Biochemist: The target is the bacterial small ribosomal subunit protein bS18: MAPRPQKKLFTRKKVCRFCADKELVIDYKDVKVLRNFVSERGKIIPRRIVGTCASHQRQLCEAVKRARQIALLPYSGSAQN

The starting antibody Fv, numbered sequentially along each chain, is: VH: QVQLVQSGAEVKKPGSSVKVSCKASGGNFSELVISWVRQAPGQGLEWMGWILPEEDFENYAQKFQGRVIITADESSNTAYMELNSLKSEDTAVYYCAKMTAVPDDEYGNFKTGVFDIWGQGTMVTVSS VL: DIVLTQTPLSLPVSLGDQASISCRSSQSRRSSLFVNPPHWYLQKPGQSPKLLIYKVSDRASGVPDRFSGSGSGTDFTLKISRVEAEDLGVYFCSQDLMGRYITFGAGTKLELK

Structural biologist: All the structures and outcomes we discuss are computed predictions, and none is a measurement.

Biochemist: What does the first trial, heavy-chain W50L, do?

Structural biologist: Predicted affinity is essentially unchanged. The CDR-H2 tryptophan rests against target I49, which the smaller leucine only grazes. Heavy-chain F57 picks up I49, perhaps compensating. The parent keeps tryptophan.

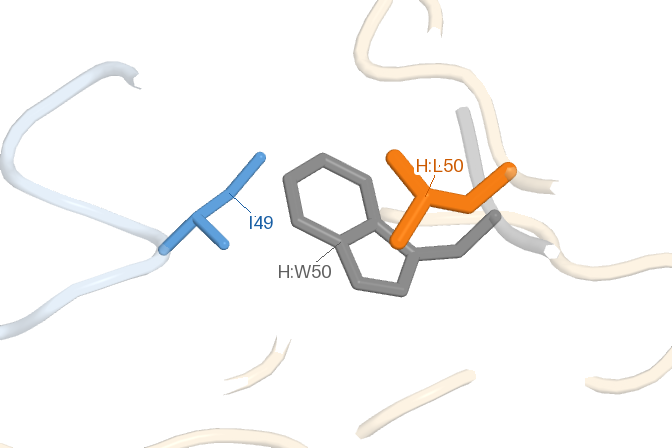
Heavy-chain W50L beside target I49, with the old side chain gray, the new one orange and target residues blue. These views use one predicted model apiece and draw its polar contacts as dashes; the text goes by what most predictions agree on, which may be fewer bonds.

Biochemist: And light-chain L33P, in CDR-L1?

Structural biologist: It performs like the parent in silico. Proline preserves leucine's contact with target L24 and adds a backbone hydrogen bond to target R17, but light-chain R29 now approaches that arginine's like charge. These effects may cancel, and leucine stays.

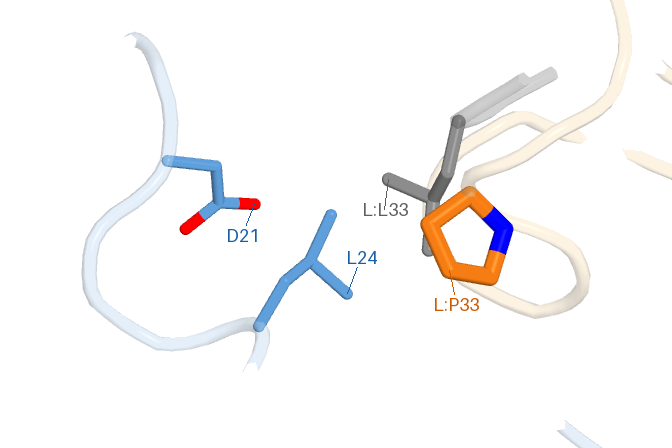
Light-chain L33P with target D21 and L24.

Biochemist: What about heavy-chain F110Y, in CDR-H3?

Structural biologist: Predicted affinity holds level, so it is not adopted. Phenylalanine brushes target K14 and tyrosine brushes target G51, with no evident partner for the added hydroxyl.

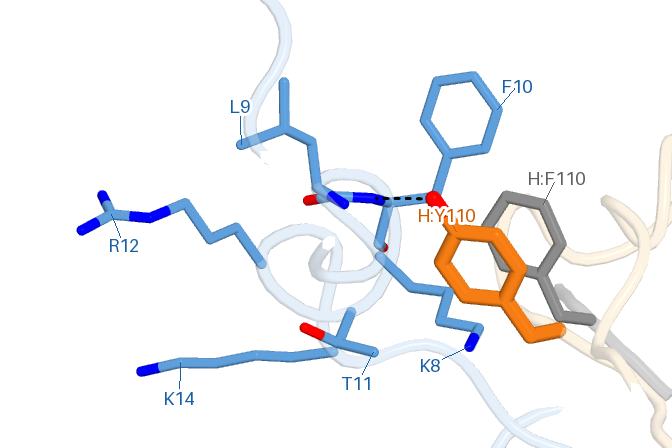
Heavy-chain F110Y with target K8 through R12 and K14.

Biochemist: How do heavy-chain L32R and F57H fare together with light-chain L33N and G99Y?

Structural biologist: That design is expected to be a much weaker binder and is dropped. In the parent, heavy-chain F57 lies across target S39 and K43 through P46, and light-chain L33 meets target L24. Heavy-chain L32 and light-chain G99 skim target R48 and I49, respectively. The variant has no reliably modelled binding position, so I cannot single out a cause.

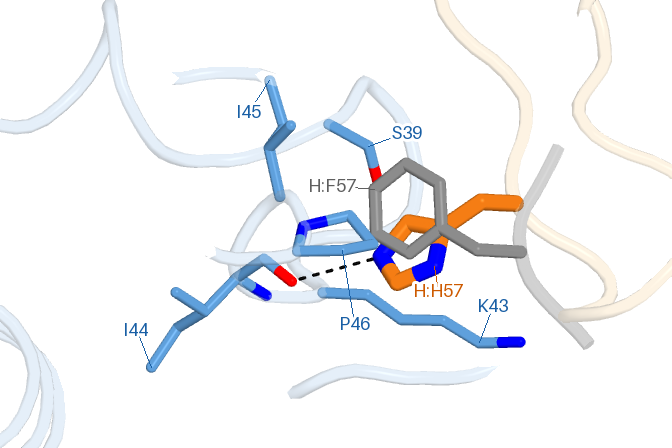
Heavy-chain F57H with target S39 and K43 through P46.

Biochemist: What happens with heavy-chain K111N?

Structural biologist: Predicted affinity increases, and this becomes the parent. The CDR-H3 lysine sits near target R17, positive against positive, while the neutral asparagine makes no persistent contact in this model. Relief of repulsion is the likely benefit, even though heavy-chain N109 loses its packing against target V15.

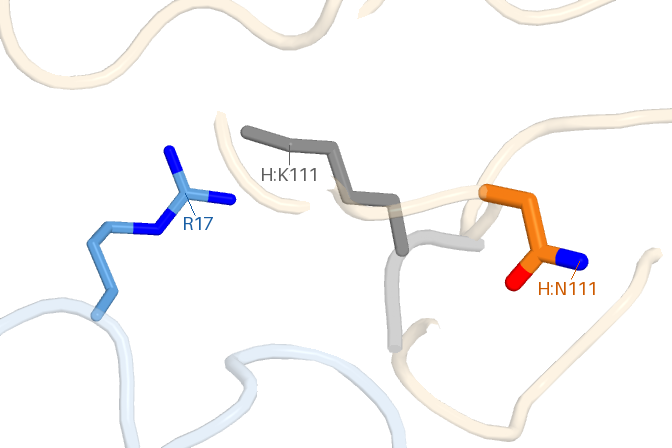
Heavy-chain K111N with target R17.

Biochemist: And light-chain M98L, in CDR-L3?

Structural biologist: It is expected to bind about as well as the parent, which keeps methionine. Both side chains touch target R17, F37 and V50, and leucine also reaches target N36. Either hydrophobic residue seems to suit this patch.

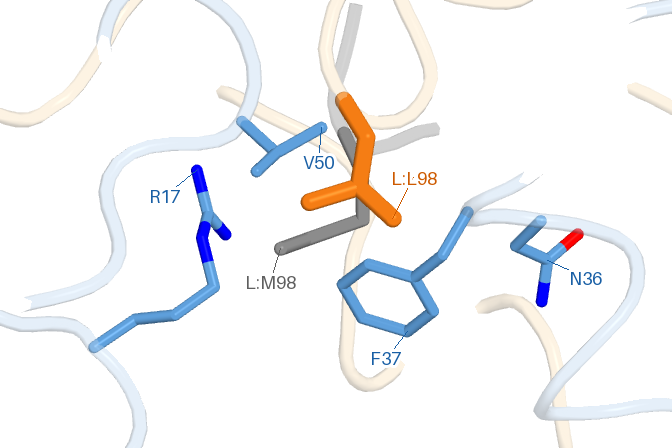
Light-chain M98L with target R17, N36, F37 and V50.

Biochemist: What comes of light-chain S31T?

Structural biologist: There is no clear change in predicted affinity. The CDR-L1 serine has no lasting contact, and threonine only skims target N36 as the antibody repositions. The extra methyl apparently adds little, and serine remains.

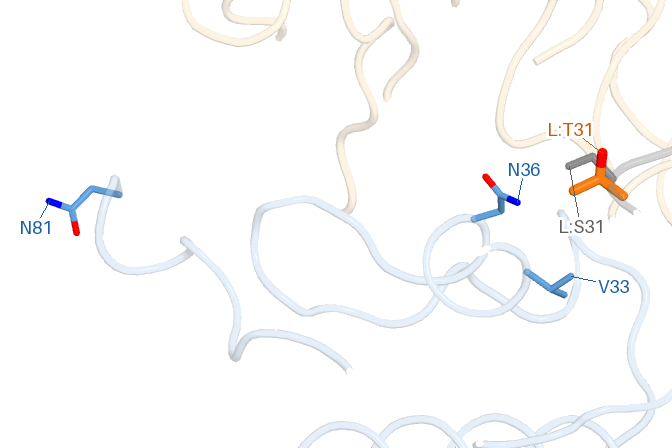
Light-chain S31T with target V33, N36 and N81.

Biochemist: How about heavy-chain A101P?

Structural biologist: It outperforms the parent in silico and is carried forward. Alanine just reaches target R48 and I49, whereas proline sits firmly against I49. In the adjusted complex, heavy-chain L52 also meets I49 while heavy-chain T112 leaves it, and heavy-chain D56 forms a salt bridge with target K43. Proline's ring probably adds nonpolar contact and may stiffen CDR-H3.

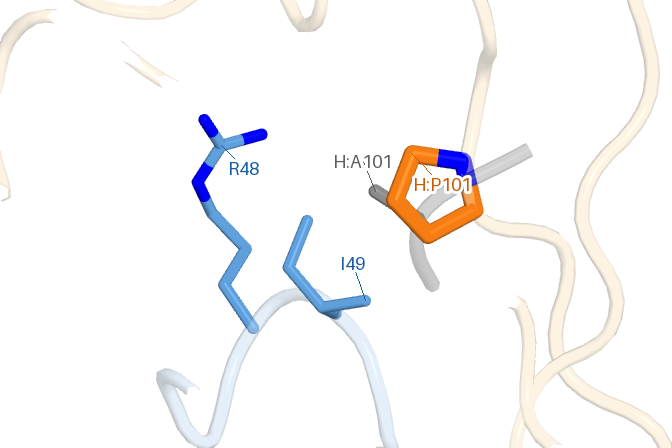
Heavy-chain A101P with target R48 and I49.

Biochemist: What does heavy-chain N59K bring?

Structural biologist: Predicted affinity decreases, so asparagine stays. It has no regular partner, while lysine hydrogen-bonds to the backbone of target V38. However, the antibody shifts and light-chain R100 loses its own bond to that backbone. The new bond may merely replace an existing one, at the cost of more positive charge beside a basic target.

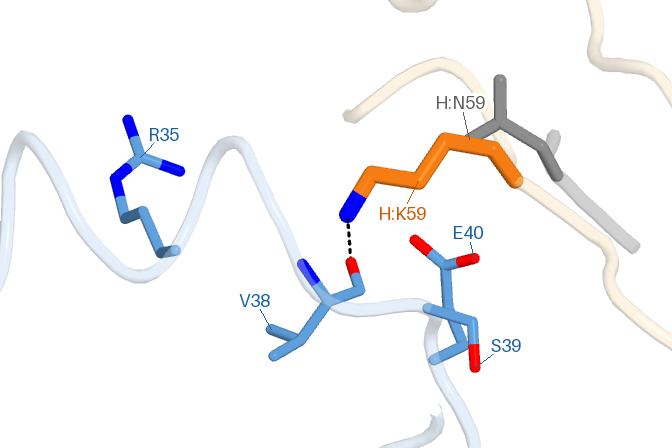
Heavy-chain N59K with target R35, V38, S39 and E40.

Biochemist: And heavy-chain L32R alone?

Structural biologist: It underperforms badly in silico and is set aside. The CDR-H1 leucine lightly touches target R48, but arginine finds no stable partner. The complex rearranges, separating heavy-chain L52 from target P46, F57 from target I44 and P101 from target I49. A long, charged side chain may disturb the neighbouring loops. It could also account for the earlier combination's result, though that does not clear the other mutations.

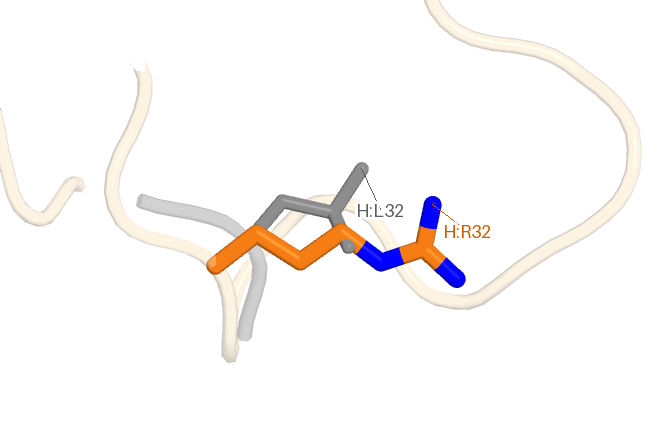
Heavy-chain L32R, with the old binder overlaid on the new pose and no target residue near enough to draw.

Biochemist: What about heavy-chain E54Y and N111K with light-chain R100Q and Y101F?

Structural biologist: The combination is expected to be a weaker binder, and the parent stands. Heavy-chain Y54 gives up glutamate's salt bridge to target R48, although heavy-chain E55 takes it over. In the current parent, heavy-chain N111 hydrogen-bonds to the target backbone from R48 to V50, while lysine only leans on I49. Light-chain R100 bonds to the backbone of target R35, N36 and V38, and glutamine retains just the N36 bond. Light-chain F101 trades tyrosine's faint contact with target E40 for packing against target N36. The lost hydrogen bonds plausibly matter, but no mutation is isolated.

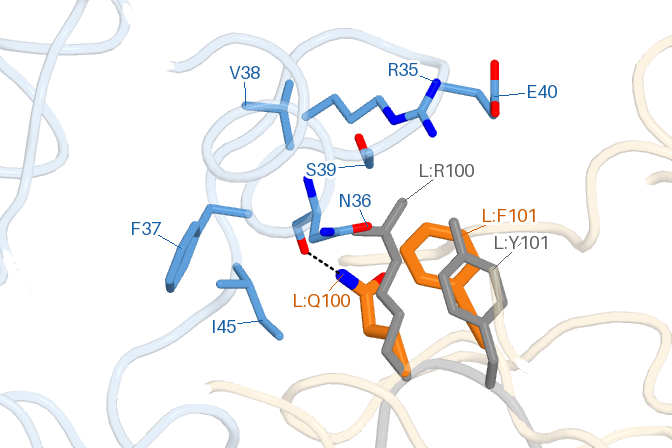
Light-chain R100Q and Y101F with target R35 through E40 and I45.

Biochemist: What follows from light-chain G99D?

Structural biologist: Predicted affinity decreases sharply, so glycine stays. It scarcely touches target I49, whereas aspartate presses against that hydrophobic side chain. Burying a carboxylate there is probably costly, and CDR-L3 may need glycine's flexibility. The salt bridge from heavy-chain D56 to target K43 also disappears.

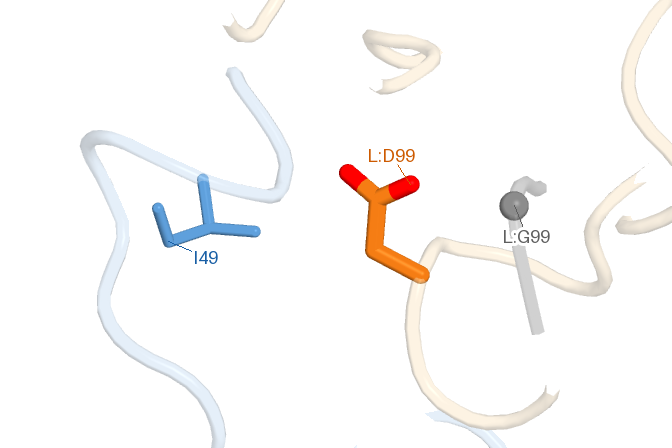
Light-chain G99D with target I49.

Biochemist: And heavy-chain L52M?

Structural biologist: It matches the parent in silico and is not retained. Methionine keeps leucine's contacts with target P46 and I49 and adds target R48, while heavy-chain F110 loses target V50 and T52. Either nonpolar side chain appears adequate.

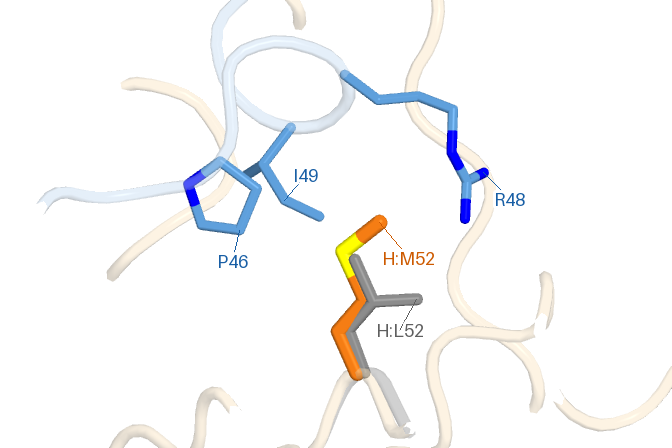
Heavy-chain L52M with target P46, R48 and I49, the old binder overlaid on the new pose.

Biochemist: How do heavy-chain S30K, E31K and Y107G do with light-chain M98L?

Structural biologist: This design is expected to be a stronger binder and becomes the parent, with all these mutations. Heavy-chain position 30 stays out of contact, and K31 keeps glutamate's backbone hydrogen bond to target R48. Light-chain L98 touches target N36, F37 and V50, as methionine does. Heavy-chain G107 replaces an unengaged tyrosine and brushes target V15, while neighbouring G108 gains a backbone-to-backbone hydrogen bond with V15. Glycine may let CDR-H3 settle closer, but the credit belongs to the set. M98L alone made no clear difference in an earlier parent.

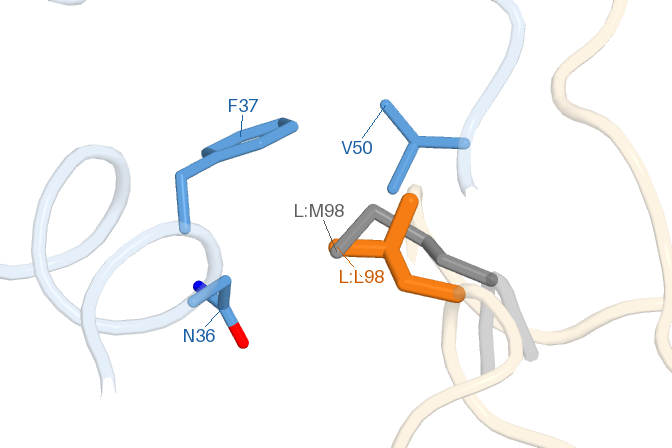
Light-chain M98L with target N36, F37 and V50.

Biochemist: What about heavy-chain N111K and G113L with light-chain N36G and L98A?

Structural biologist: They underperform in silico and are not kept. Heavy-chain K111 retains the backbone pairing with target V50 but loses asparagine's bond to the backbone of target R48. Heavy-chain L113 reaches target I49, which glycine does not, and light-chain position 36 is unengaged either way. Light-chain A98 loses leucine's packing against target N36, F37 and V50, only grazing target I45 and V50. The antibody also moves, breaking heavy-chain D56's salt bridges to target R41 and K43. Any of these changes could contribute.

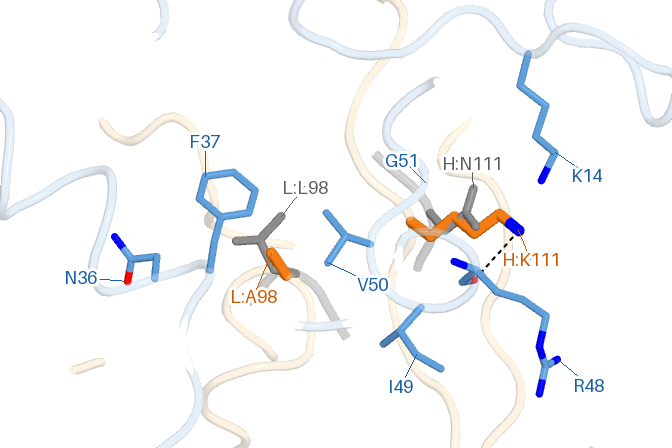
Heavy-chain N111K and light-chain L98A with target K14, N36, F37 and R48 through G51.

Biochemist: And heavy-chain P103L?

Structural biologist: Predicted affinity decreases, and proline stays. Neither residue holds a contact with the target, so the effect looks indirect. The antibody settles differently, with heavy-chain P101 leaving target I49 and heavy-chain D56 losing its salt bridges. Proline may help hold CDR-H3 in shape.

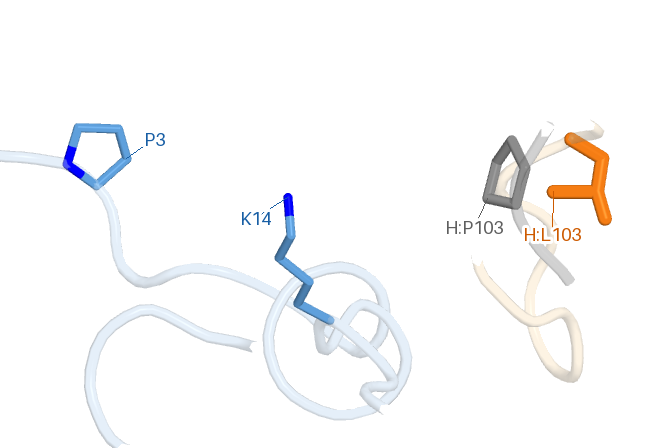
Heavy-chain P103L with target P3 and K14.

Biochemist: Which design is best overall?

Structural biologist: The one carrying heavy-chain S30K, E31K, A101P, Y107G and K111N with light-chain M98L. It is expected to be a much stronger binder than the start, although its modelled interface is only moderately certain.

Its sequence is: VH: QVQLVQSGAEVKKPGSSVKVSCKASGGNFKKLVISWVRQAPGQGLEWMGWILPEEDFENYAQKFQGRVIITADESSNTAYMELNSLKSEDTAVYYCAKMTPVPDDEGGNFNTGVFDIWGQGTMVTVSS VL: DIVLTQTPLSLPVSLGDQASISCRSSQSRRSSLFVNPPHWYLQKPGQSPKLLIYKVSDRASGVPDRFSGSGSGTDFTLKISRVEAEDLGVYFCSQDLLGRYITFGAGTKLELK

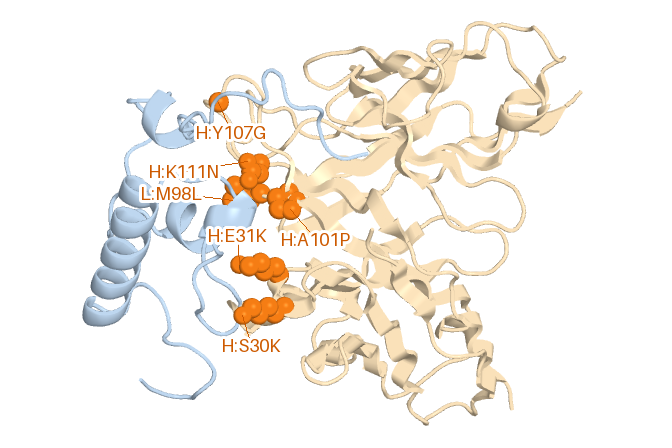
The whole final complex, with the target pale blue, the binder pale orange and side chains that differ from the start as orange spheres.

Biochemist: So what does this target want from a binder?

Structural biologist: The predictions favor nonpolar cover for its hydrophobic residues. Heavy-chain W50, L52 and P101 gather around target I49, and heavy-chain F57 spans target K43 through P46. Heavy-chain F110 and light-chain F34 and L98 share target F37. Similar replacements are tolerated at heavy-chain 52 and light-chain 98.

Around those contacts, the models place acidic heavy-chain E54, D56 and E58 against target R48, K43 and R41. Target backbone is engaged by neutral heavy-chain N111, the main chain of heavy-chain G108 and the long side chain of light-chain R100.

The predictions also favor keeping proline at heavy-chain 103 and glycine at light-chain 99. They argue against arginine at heavy-chain 32, lysine at heavy-chain 59 or 111, and an acidic side chain pressed against target I49.